Side-chain swaps in a nanobody designed against arsenate reductase

The target was arsenate reductase from Flavobacteriaceae: MGVTSKSERQINFYYYPGHKLAKDCLAYAASSDAILNAINIEKTKITGTQWVELAEKLGKNVTDLLETEHPVYAELYGKDSRVSQEDAIKILQNHPEVLIYPIAVRGDKAIYAKMMTDILKLTKSDLENALEE

The starting binder was this nanobody, numbered sequentially: QVQLQESGGGLVQAGSSLRLACAATGSISSLNNIGWYRQAPGKQRGMVAIILDNDDMFYADSVKGRFTISRDNAKNTVYLQMNSLKPEDTATYYCHAKGRSSSSGSPLGPHYWGQGTQVTVSS

The predicted pose of the binder on its target:
């Protein structure tokens, strides 16, 4: 199973519920026109293939998805230590709180949500088309 | 088309509890989220609590530990249990829902608002 919604126009939003940024993004989206299909990575196990696909859509390696200064990461692996891709997948599966940013996916495009308004990058054309009507 | 009807507001003393209800009718089977916003005089409308269609719940920092959102799908009703009320909770409380577009797969959805119910907390 891939990382895009079955409807390629819709947005999947991968997040850890304990992160303030994720909560802010979801609250922002709830009040905006944008629909996020929220995928709580604490409740839904993301497969290794899915982590690779998310990273590839971002133009990154799975190891880039880790917040290596996170206290959990630092205690288990050493602050800023490098790990293999296979280990990064296991880390994200067992400690989803170390995900560096929420990830939003629409079709072939993926972005980090580094601030709560970043999701608008994925709906800009739809908003412009709605205004033209 | 979704219609939202709030109830349960009132005037209470600080430290009291209230339970707000939001009854939803109409095309409610695929709402993306539903929740509560509030607006005090002279302030912007702000999120209080939301419940997503995946059942995750989010709260404003100012109400965490005191307010609880819940949903009764059999009654199509969302509740806000408000405990340990403070004067700063005084506001008009609005139920809000976001639906999905009738367009297949659209990433944009319509907003629905109730008329609001007043909560006043005296010291």
């Amino acid at each position: 199973m891939g990382v895009t919604s079955k409807s390629e126009r819709q947005i999947n939003f991968y997040y850890y519920p304990g992160h303030k940024l994720a909560k802010d993004c979801l609250a922002y989206a709830a009040s905006s026109d944008a629909i996020l299909n929220a995928i709580n990575i604490e409740k839904t196990k993301i497969t290794g293939t899915q982590w690779v696909e998310l990273a590839e859509k971002l133009g990154k390696n799975v190891t880039d998805l880790l917040e290596t200064e996170h206290p959990v990461y630092a205690e288990l692996y050493g602050k800023d230590s490098r790990v293999s891709q296979e280990d990064a997948i296991k880390i994200l599966q067992n400690h989803p709180e170390v995900l560096i940013y929420p990830i939003a996916v629409r079709g072939d495009k993926a972005i980090y949500a580094k601030m709560m308004t970043d999701i608008l990058k994925l709906t800009k054309s739809d908003l412009e088309n709605a205004l033209e009507e | 088309q979704v219609q939202l009807q709030e109830s349960g507001g009132g005037l209470v003393q600080a430290g009291s509890s209230l339970r707000l209800a939001c009854a939803a009718t109409g095309s409610i089977s695929s709402l993306n989220n539903i929740g509560w916003y509030r607006q005090a005089p002279g302030k912007q409308r702000g999120m209080v609590a939301i419940i997503l269609d995946n059942d995750d719940m989010f709260y404003a920092d100012s109400v965490k530990g005191r307010f609880t959102i819940s949903r009764d799908n059999a009654k199509n009703t969302v509740y806000l249990q408000m405990n340990s009320l403070k004067p700063e909770d005084t506001a008009t409380y609005y139920c809000h829902a976001k639906g999905r577009s009738s367009s297949s797969g659209s990433p944009l959805g319509p907003h629905y608002w109730g008329q609001g119910t007043q909560v006043t907390v005296s010291s």

All structures, gains, losses and neutral effects described here were computed, not measured.

The first mutant carried p.Gly105Ser in the binder's CDR3 loop, where glycine grazed target Ser7, Arg9 and Gln10. Placed in the starting baseline, the swap shifted predicted binding very unfavorably. No reliable pose emerged, but the loop may have needed glycine's small size or backbone freedom.

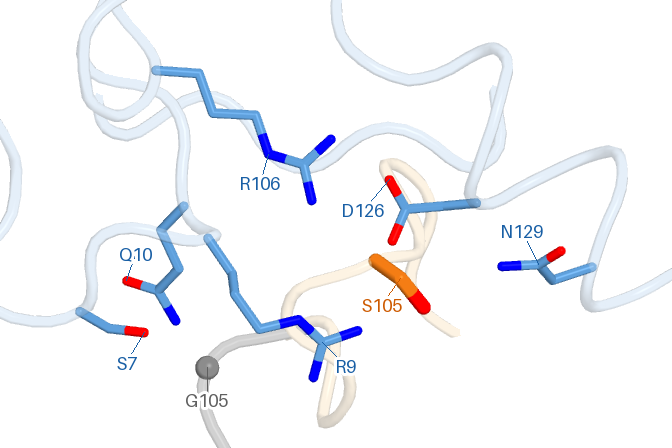
The p.Gly105Ser swap is overlaid on the earlier pose near target Ser7, Arg9 and Gln10, with the old residue gray, the new one orange and the target blue. The close-ups each come from a single predicted structure, whose polar contacts are dashed; the text counts only contacts that most of the models share.

The swap p.Pro107Asp replaced a CDR3 proline that rested against target Arg9, Ile11, Arg106, Thr123 and Asp126 and shared a backbone hydrogen bond with Ile35. The predicted outcome was a large loss. The mutant could not be placed with confidence; a carboxylate was probably costly to bury beside target Ile11 and Asp126, despite the nearby arginines.

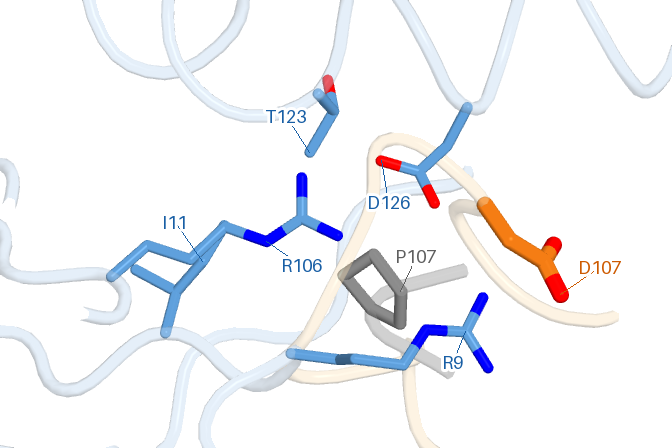
The p.Pro107Asp swap is overlaid on the earlier pose among target Arg9, Ile11, Arg106 and Asp126.

In CDR2, p.Leu52Ala shortened a side chain that lay against target Leu26. Adding it was expected to make binding much weaker. There was no dependable pose, though alanine was plausibly too short to maintain the hydrophobic contact.

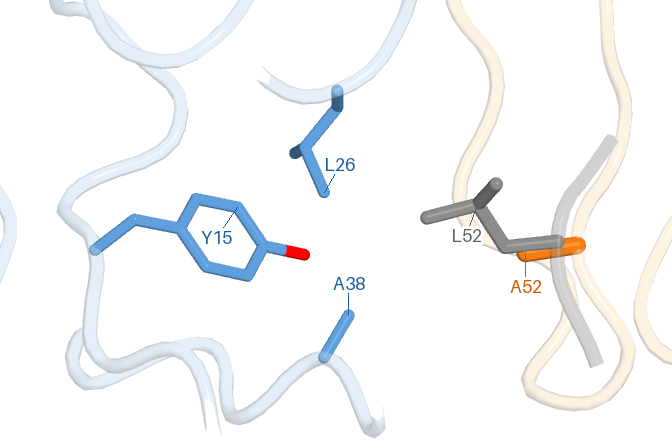
The p.Leu52Ala swap is overlaid on the earlier pose beside target Tyr15, Leu26 and Ala38.

The mutant p.Ser104Arg + p.Pro110Lys altered CDR3, where the Ser104 backbone hydrogen-bonded to target Arg9 and binder Pro110 had no consistent partner. With both introduced, modelled binding improved, and this became the baseline. Binder Arg104 only brushed target Arg9, and Lys110 found no lasting contact. Elsewhere, binder Lys98 gained packing against target Ala30, while contacts with target Asn37, Asn40 and Thr123 were lost. These changes did not explain the gain, and neither swap could be credited alone.

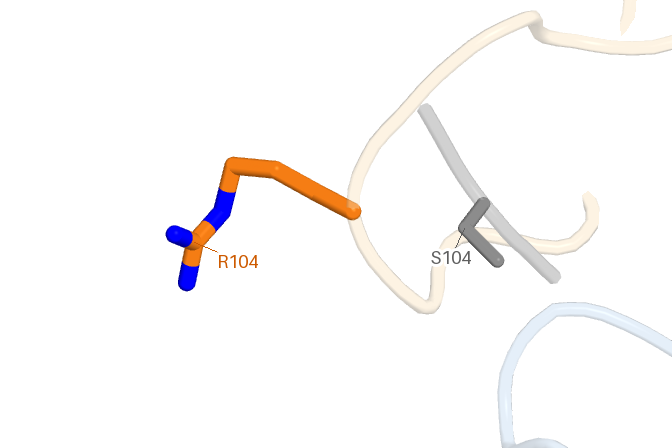
The p.Ser104Arg swap is shown with the old binder overlaid on the new pose and no target residue near enough to draw.

Next, p.Arg104Val + p.Gly109Pro replaced that arginine near target Arg9 and a CDR3 glycine whose backbone bonded to that of target Asp33. The pair compromised predicted affinity and was dropped. Val104 had no stable contact, while Pro109 leaned on target Asp33 and Ile35 without the hydrogen bond. Binder Pro107 also lost its bond to target Ile35 and picked up Asn129 and Ala130. Proline is rigid and lacks an amide hydrogen, so it may have displaced the loop, although the valine could have contributed.

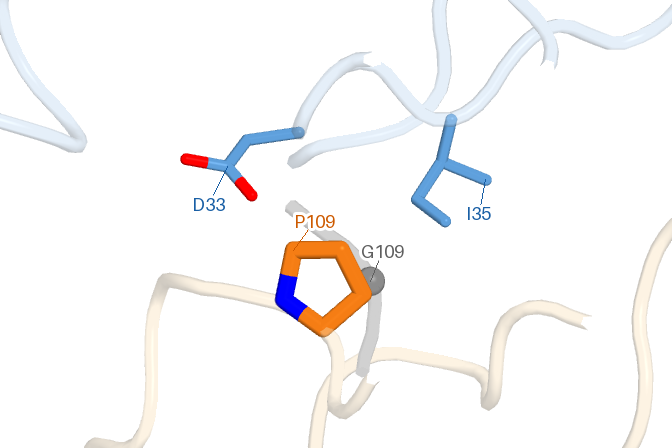
The p.Gly109Pro swap is shown beside target Asp33 and Ile35.

The swap p.Lys98Leu removed a CDR3 lysine that hydrogen-bonded to the backbone of target Ala29, Ala30, Ser32 and Ala34 and lay against Ala30 and Ile35. In the baseline, it shifted computed binding sharply for the worse, leaving no trustworthy pose. The lysine's ammonium group probably capped carbonyl oxygens exposed at the end of a target helix, which leucine cannot do.

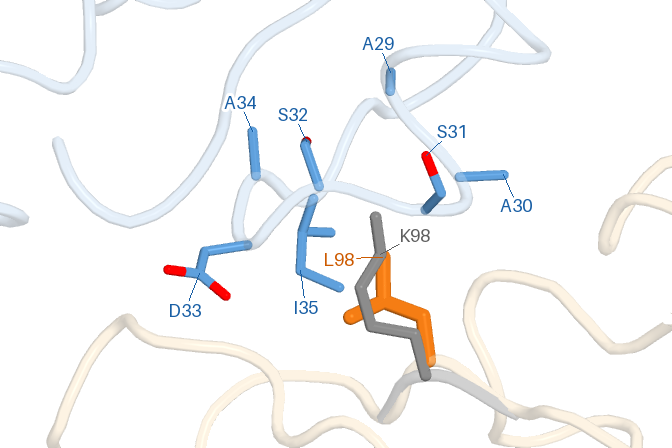
The p.Lys98Leu swap is overlaid on the earlier pose along target Ala29 through Ile35.

With p.Leu52Glu, an acid replaced the CDR2 leucine touching target Leu26. The modelled result was a large loss of engagement. No convincing pose was found. Taken with the alanine mutant, this suggested that the position needed both bulk and nonpolar character.

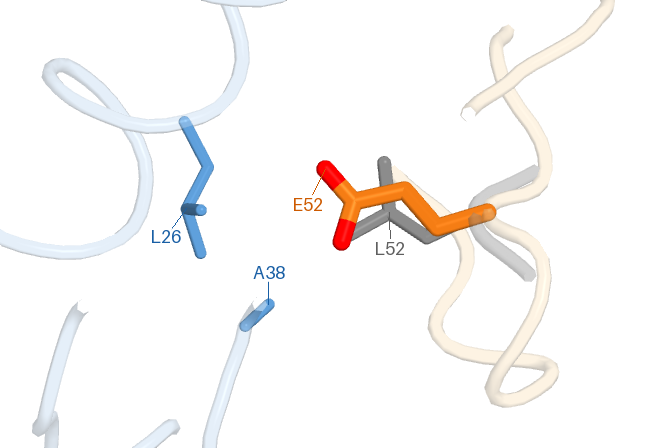
The p.Leu52Glu swap is overlaid on the earlier pose near target Leu26 and Ala38.

The mutant p.Pro107Val changed the proline that now contacted target Ile11, Arg106 and Asp126 and bonded to the Ile35 backbone. Adding it was predicted to tighten binding, and it joined the baseline. Val107 kept the backbone bond and nestled among target Arg9, Gln10, Ile11, Arg106 and Thr123. Unlike aspartate, a compact hydrophobic residue seemed to suit this pocket. Arginines have long hydrocarbon stems, so a site lined with them can be greasier than its sequence suggests.

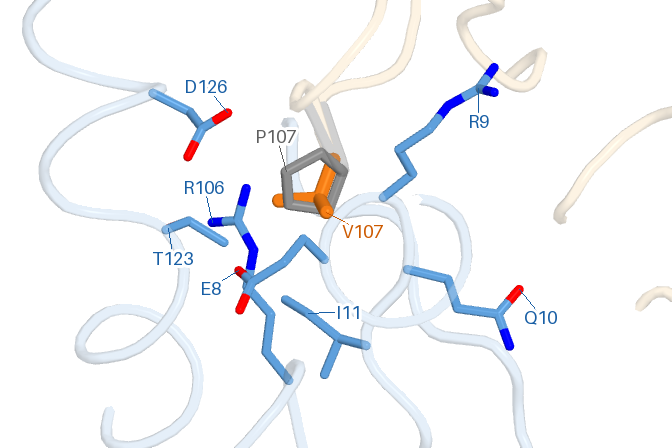
The p.Pro107Val swap is shown among target Arg9, Gln10, Ile11, Arg106 and Thr123.

In CDR2, p.Phe58Leu replaced a ring lying against target Lys23 and Leu26. The swap boosted predicted affinity and was carried forward. Leu58 touched target Leu26 and Ala27, binder Asp53 gained a hydrogen bond to the target Ala38 backbone, and binder Asn54 gained packing there, although binder His111 stopped packing against target Ser32. The smaller side chain may have let CDR2 settle closer to the target strand.

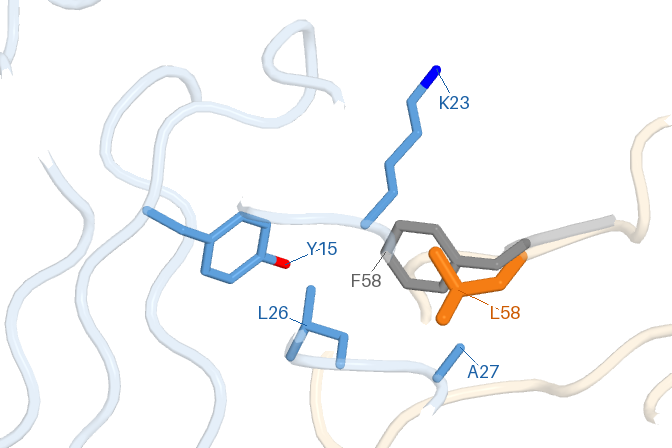
The p.Phe58Leu swap is shown with target Tyr15, Lys23, Leu26 and Ala27.

The pair p.Leu52Thr + p.Gly109Asn changed the leucine on target Leu26 and the glycine bonded to the target Asp33 backbone. Once they were introduced, computed binding weakened greatly, and the binder's placement was uncertain. A smaller, more polar residue at position 52 fitted the earlier losses there, but its effect could not be separated from the asparagine's.

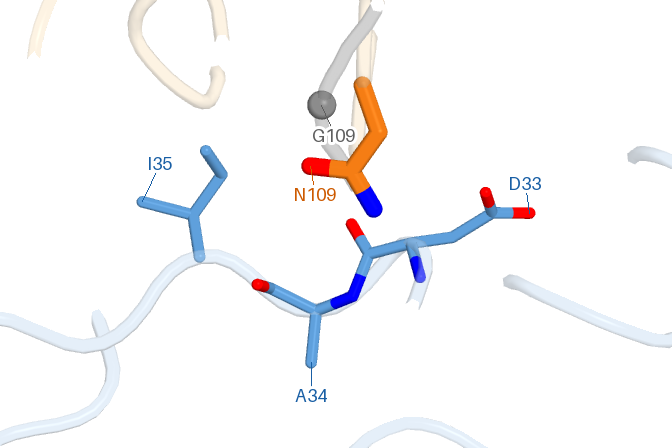
The p.Gly109Asn swap is overlaid on the earlier pose beside target Asp33, Ala34 and Ile35.

The mutant p.Asn54Lys + p.Ser106Gly replaced a CDR2 asparagine hydrogen-bonded to target Tyr15 and the Ala38 backbone, and a CDR3 serine skimming target Arg9 and Asp126. Together they shifted predicted binding unfavorably. Lys54 kept the Ala38 bond but traded Tyr15 for target Asn37 and lost packing against Ala38. The Gly106 backbone bonded to target Asp126, and binder Arg104 formed a salt bridge with target Asp33. Losing the asparagine's fit may have outweighed these additions, though neither swap was tested alone.

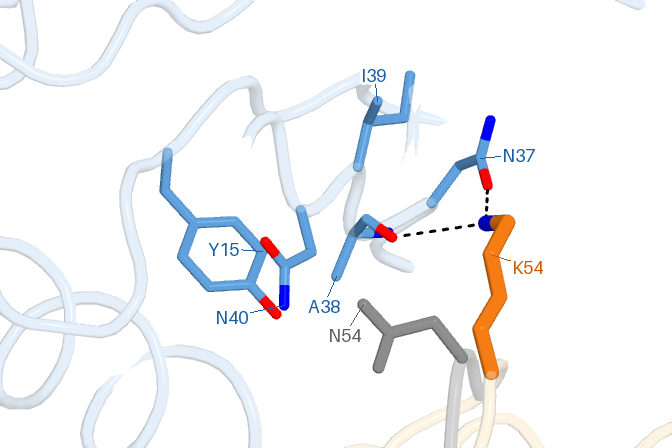
The p.Asn54Lys swap is shown near target Tyr15, Asn37, Ala38 and Asn40.

The single swap p.Ser106Gln lengthened the same serine at the edge of target Arg9 and Asp126. The computed outcome was essentially no change, so the baseline stood. Gln106 lay against target Arg9 and bonded through its backbone to Asp126, and binder Arg104 again paired with target Asp33. Such polar contacts may only have repaid the cost of shedding water.

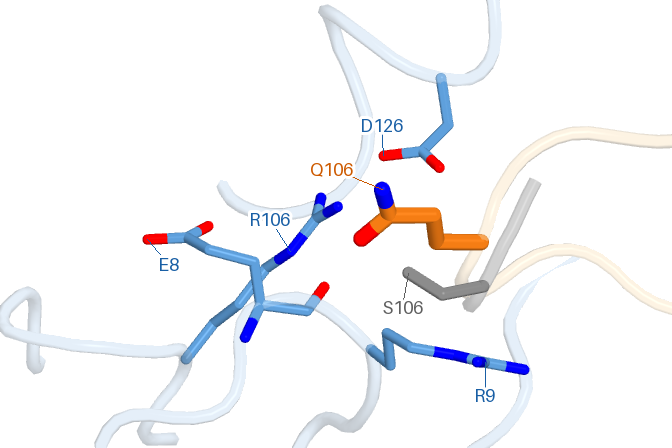
The p.Ser106Gln swap is shown with target Glu8, Arg9, Arg106 and Asp126.

In CDR3, p.Gly99Val + p.His111Tyr replaced a glycine in faint contact with target Ile35 and a histidine hydrogen-bonded to target Asp33 and the Ser32 backbone. Adding both was expected to make binding far weaker. Val99 still hardly reached Ile35, and Tyr111 rested on Ser32 and Asp33 without those bonds. Binder Asn32 and Asp53 lost their bonds to the target backbone, and binder Asn33 left target Ala30. Extra bulk at either position may have disturbed the seating of the other loops.

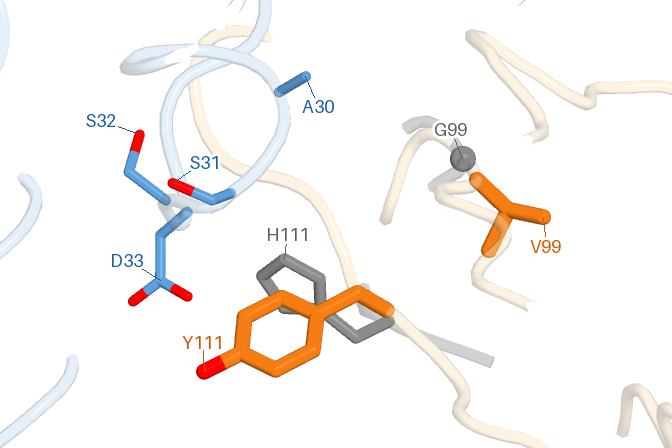
The p.Gly99Val + p.His111Tyr swaps are shown with target Ala30 through Asp33.

The swap p.Leu108Phe enlarged a CDR3 residue seated among target Asp33, Thr123, Asp126 and Leu127. With it introduced, modelled binding stayed about the same, and leucine was retained. Phe108 touched the same residues, suggesting room for a ring but little reward for one.

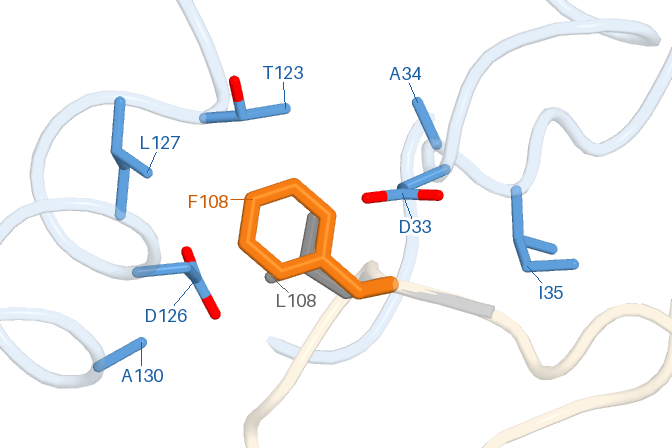
The p.Leu108Phe swap is shown among target Asp33, Thr123, Asp126 and Leu127.

The mutant p.His111Asn changed the histidine bonded to target Ser32 and Asp33. It left predicted affinity about level and was not adopted. Asn111 bonded to the backbone of target Ser31 and Ser32, and binder Ile50 gained contact with target Ala30, perhaps offsetting the lost bond to Asp33.

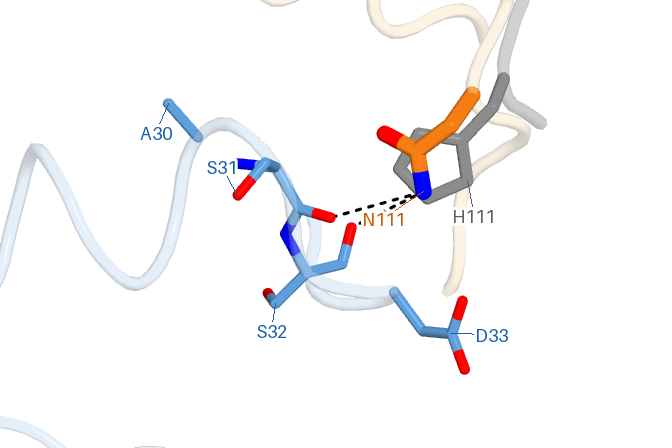
The p.His111Asn swap is shown beside target Ala30, Ser31, Ser32 and Asp33.

The best design, predicted to bind far better than the start and with a confidently modelled interface, carried p.Phe58Leu + p.Ser104Arg + p.Pro107Val + p.Pro110Lys: QVQLQESGGGLVQAGSSLRLACAATGSISSLNNIGWYRQAPGKQRGMVAIILDNDDMLYADSVKGRFTISRDNAKNTVYLQMNSLKPEDTATYYCHAKGRSSSRGSVLGKHYWGQGTQVTVSS

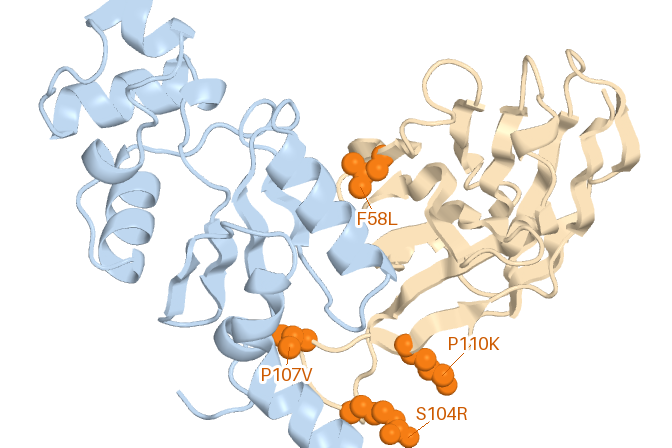
The whole final complex is shown with the target pale blue, the binder pale orange and the side chains that differ from the start as orange spheres.

Overall, the predictions favored a binder that satisfied the target's backbone from Ala29 to Ala38 and added well-sized hydrophobic groups on either side. In the binder's CDR3, that meant lysine at 98 for the helix end, valine at 107, leucine or phenylalanine at 108, and a hydrogen-bonding histidine or asparagine at 111. In CDR2, they favored leucines at 52 and 58 against target Leu26. Support for Asn54, Gly109 and the Arg104 and Lys110 combination came only from paired swaps.

The predictions disfavored shrinking or charging binder position 52, placing an acid at 107, removing the amine at 98, replacing Gly105 with serine, and enlarging 99 and 111 together. Extra contacts around position 106 brought no predicted gain, so fit at the central positions appeared to matter more than additions at the rim.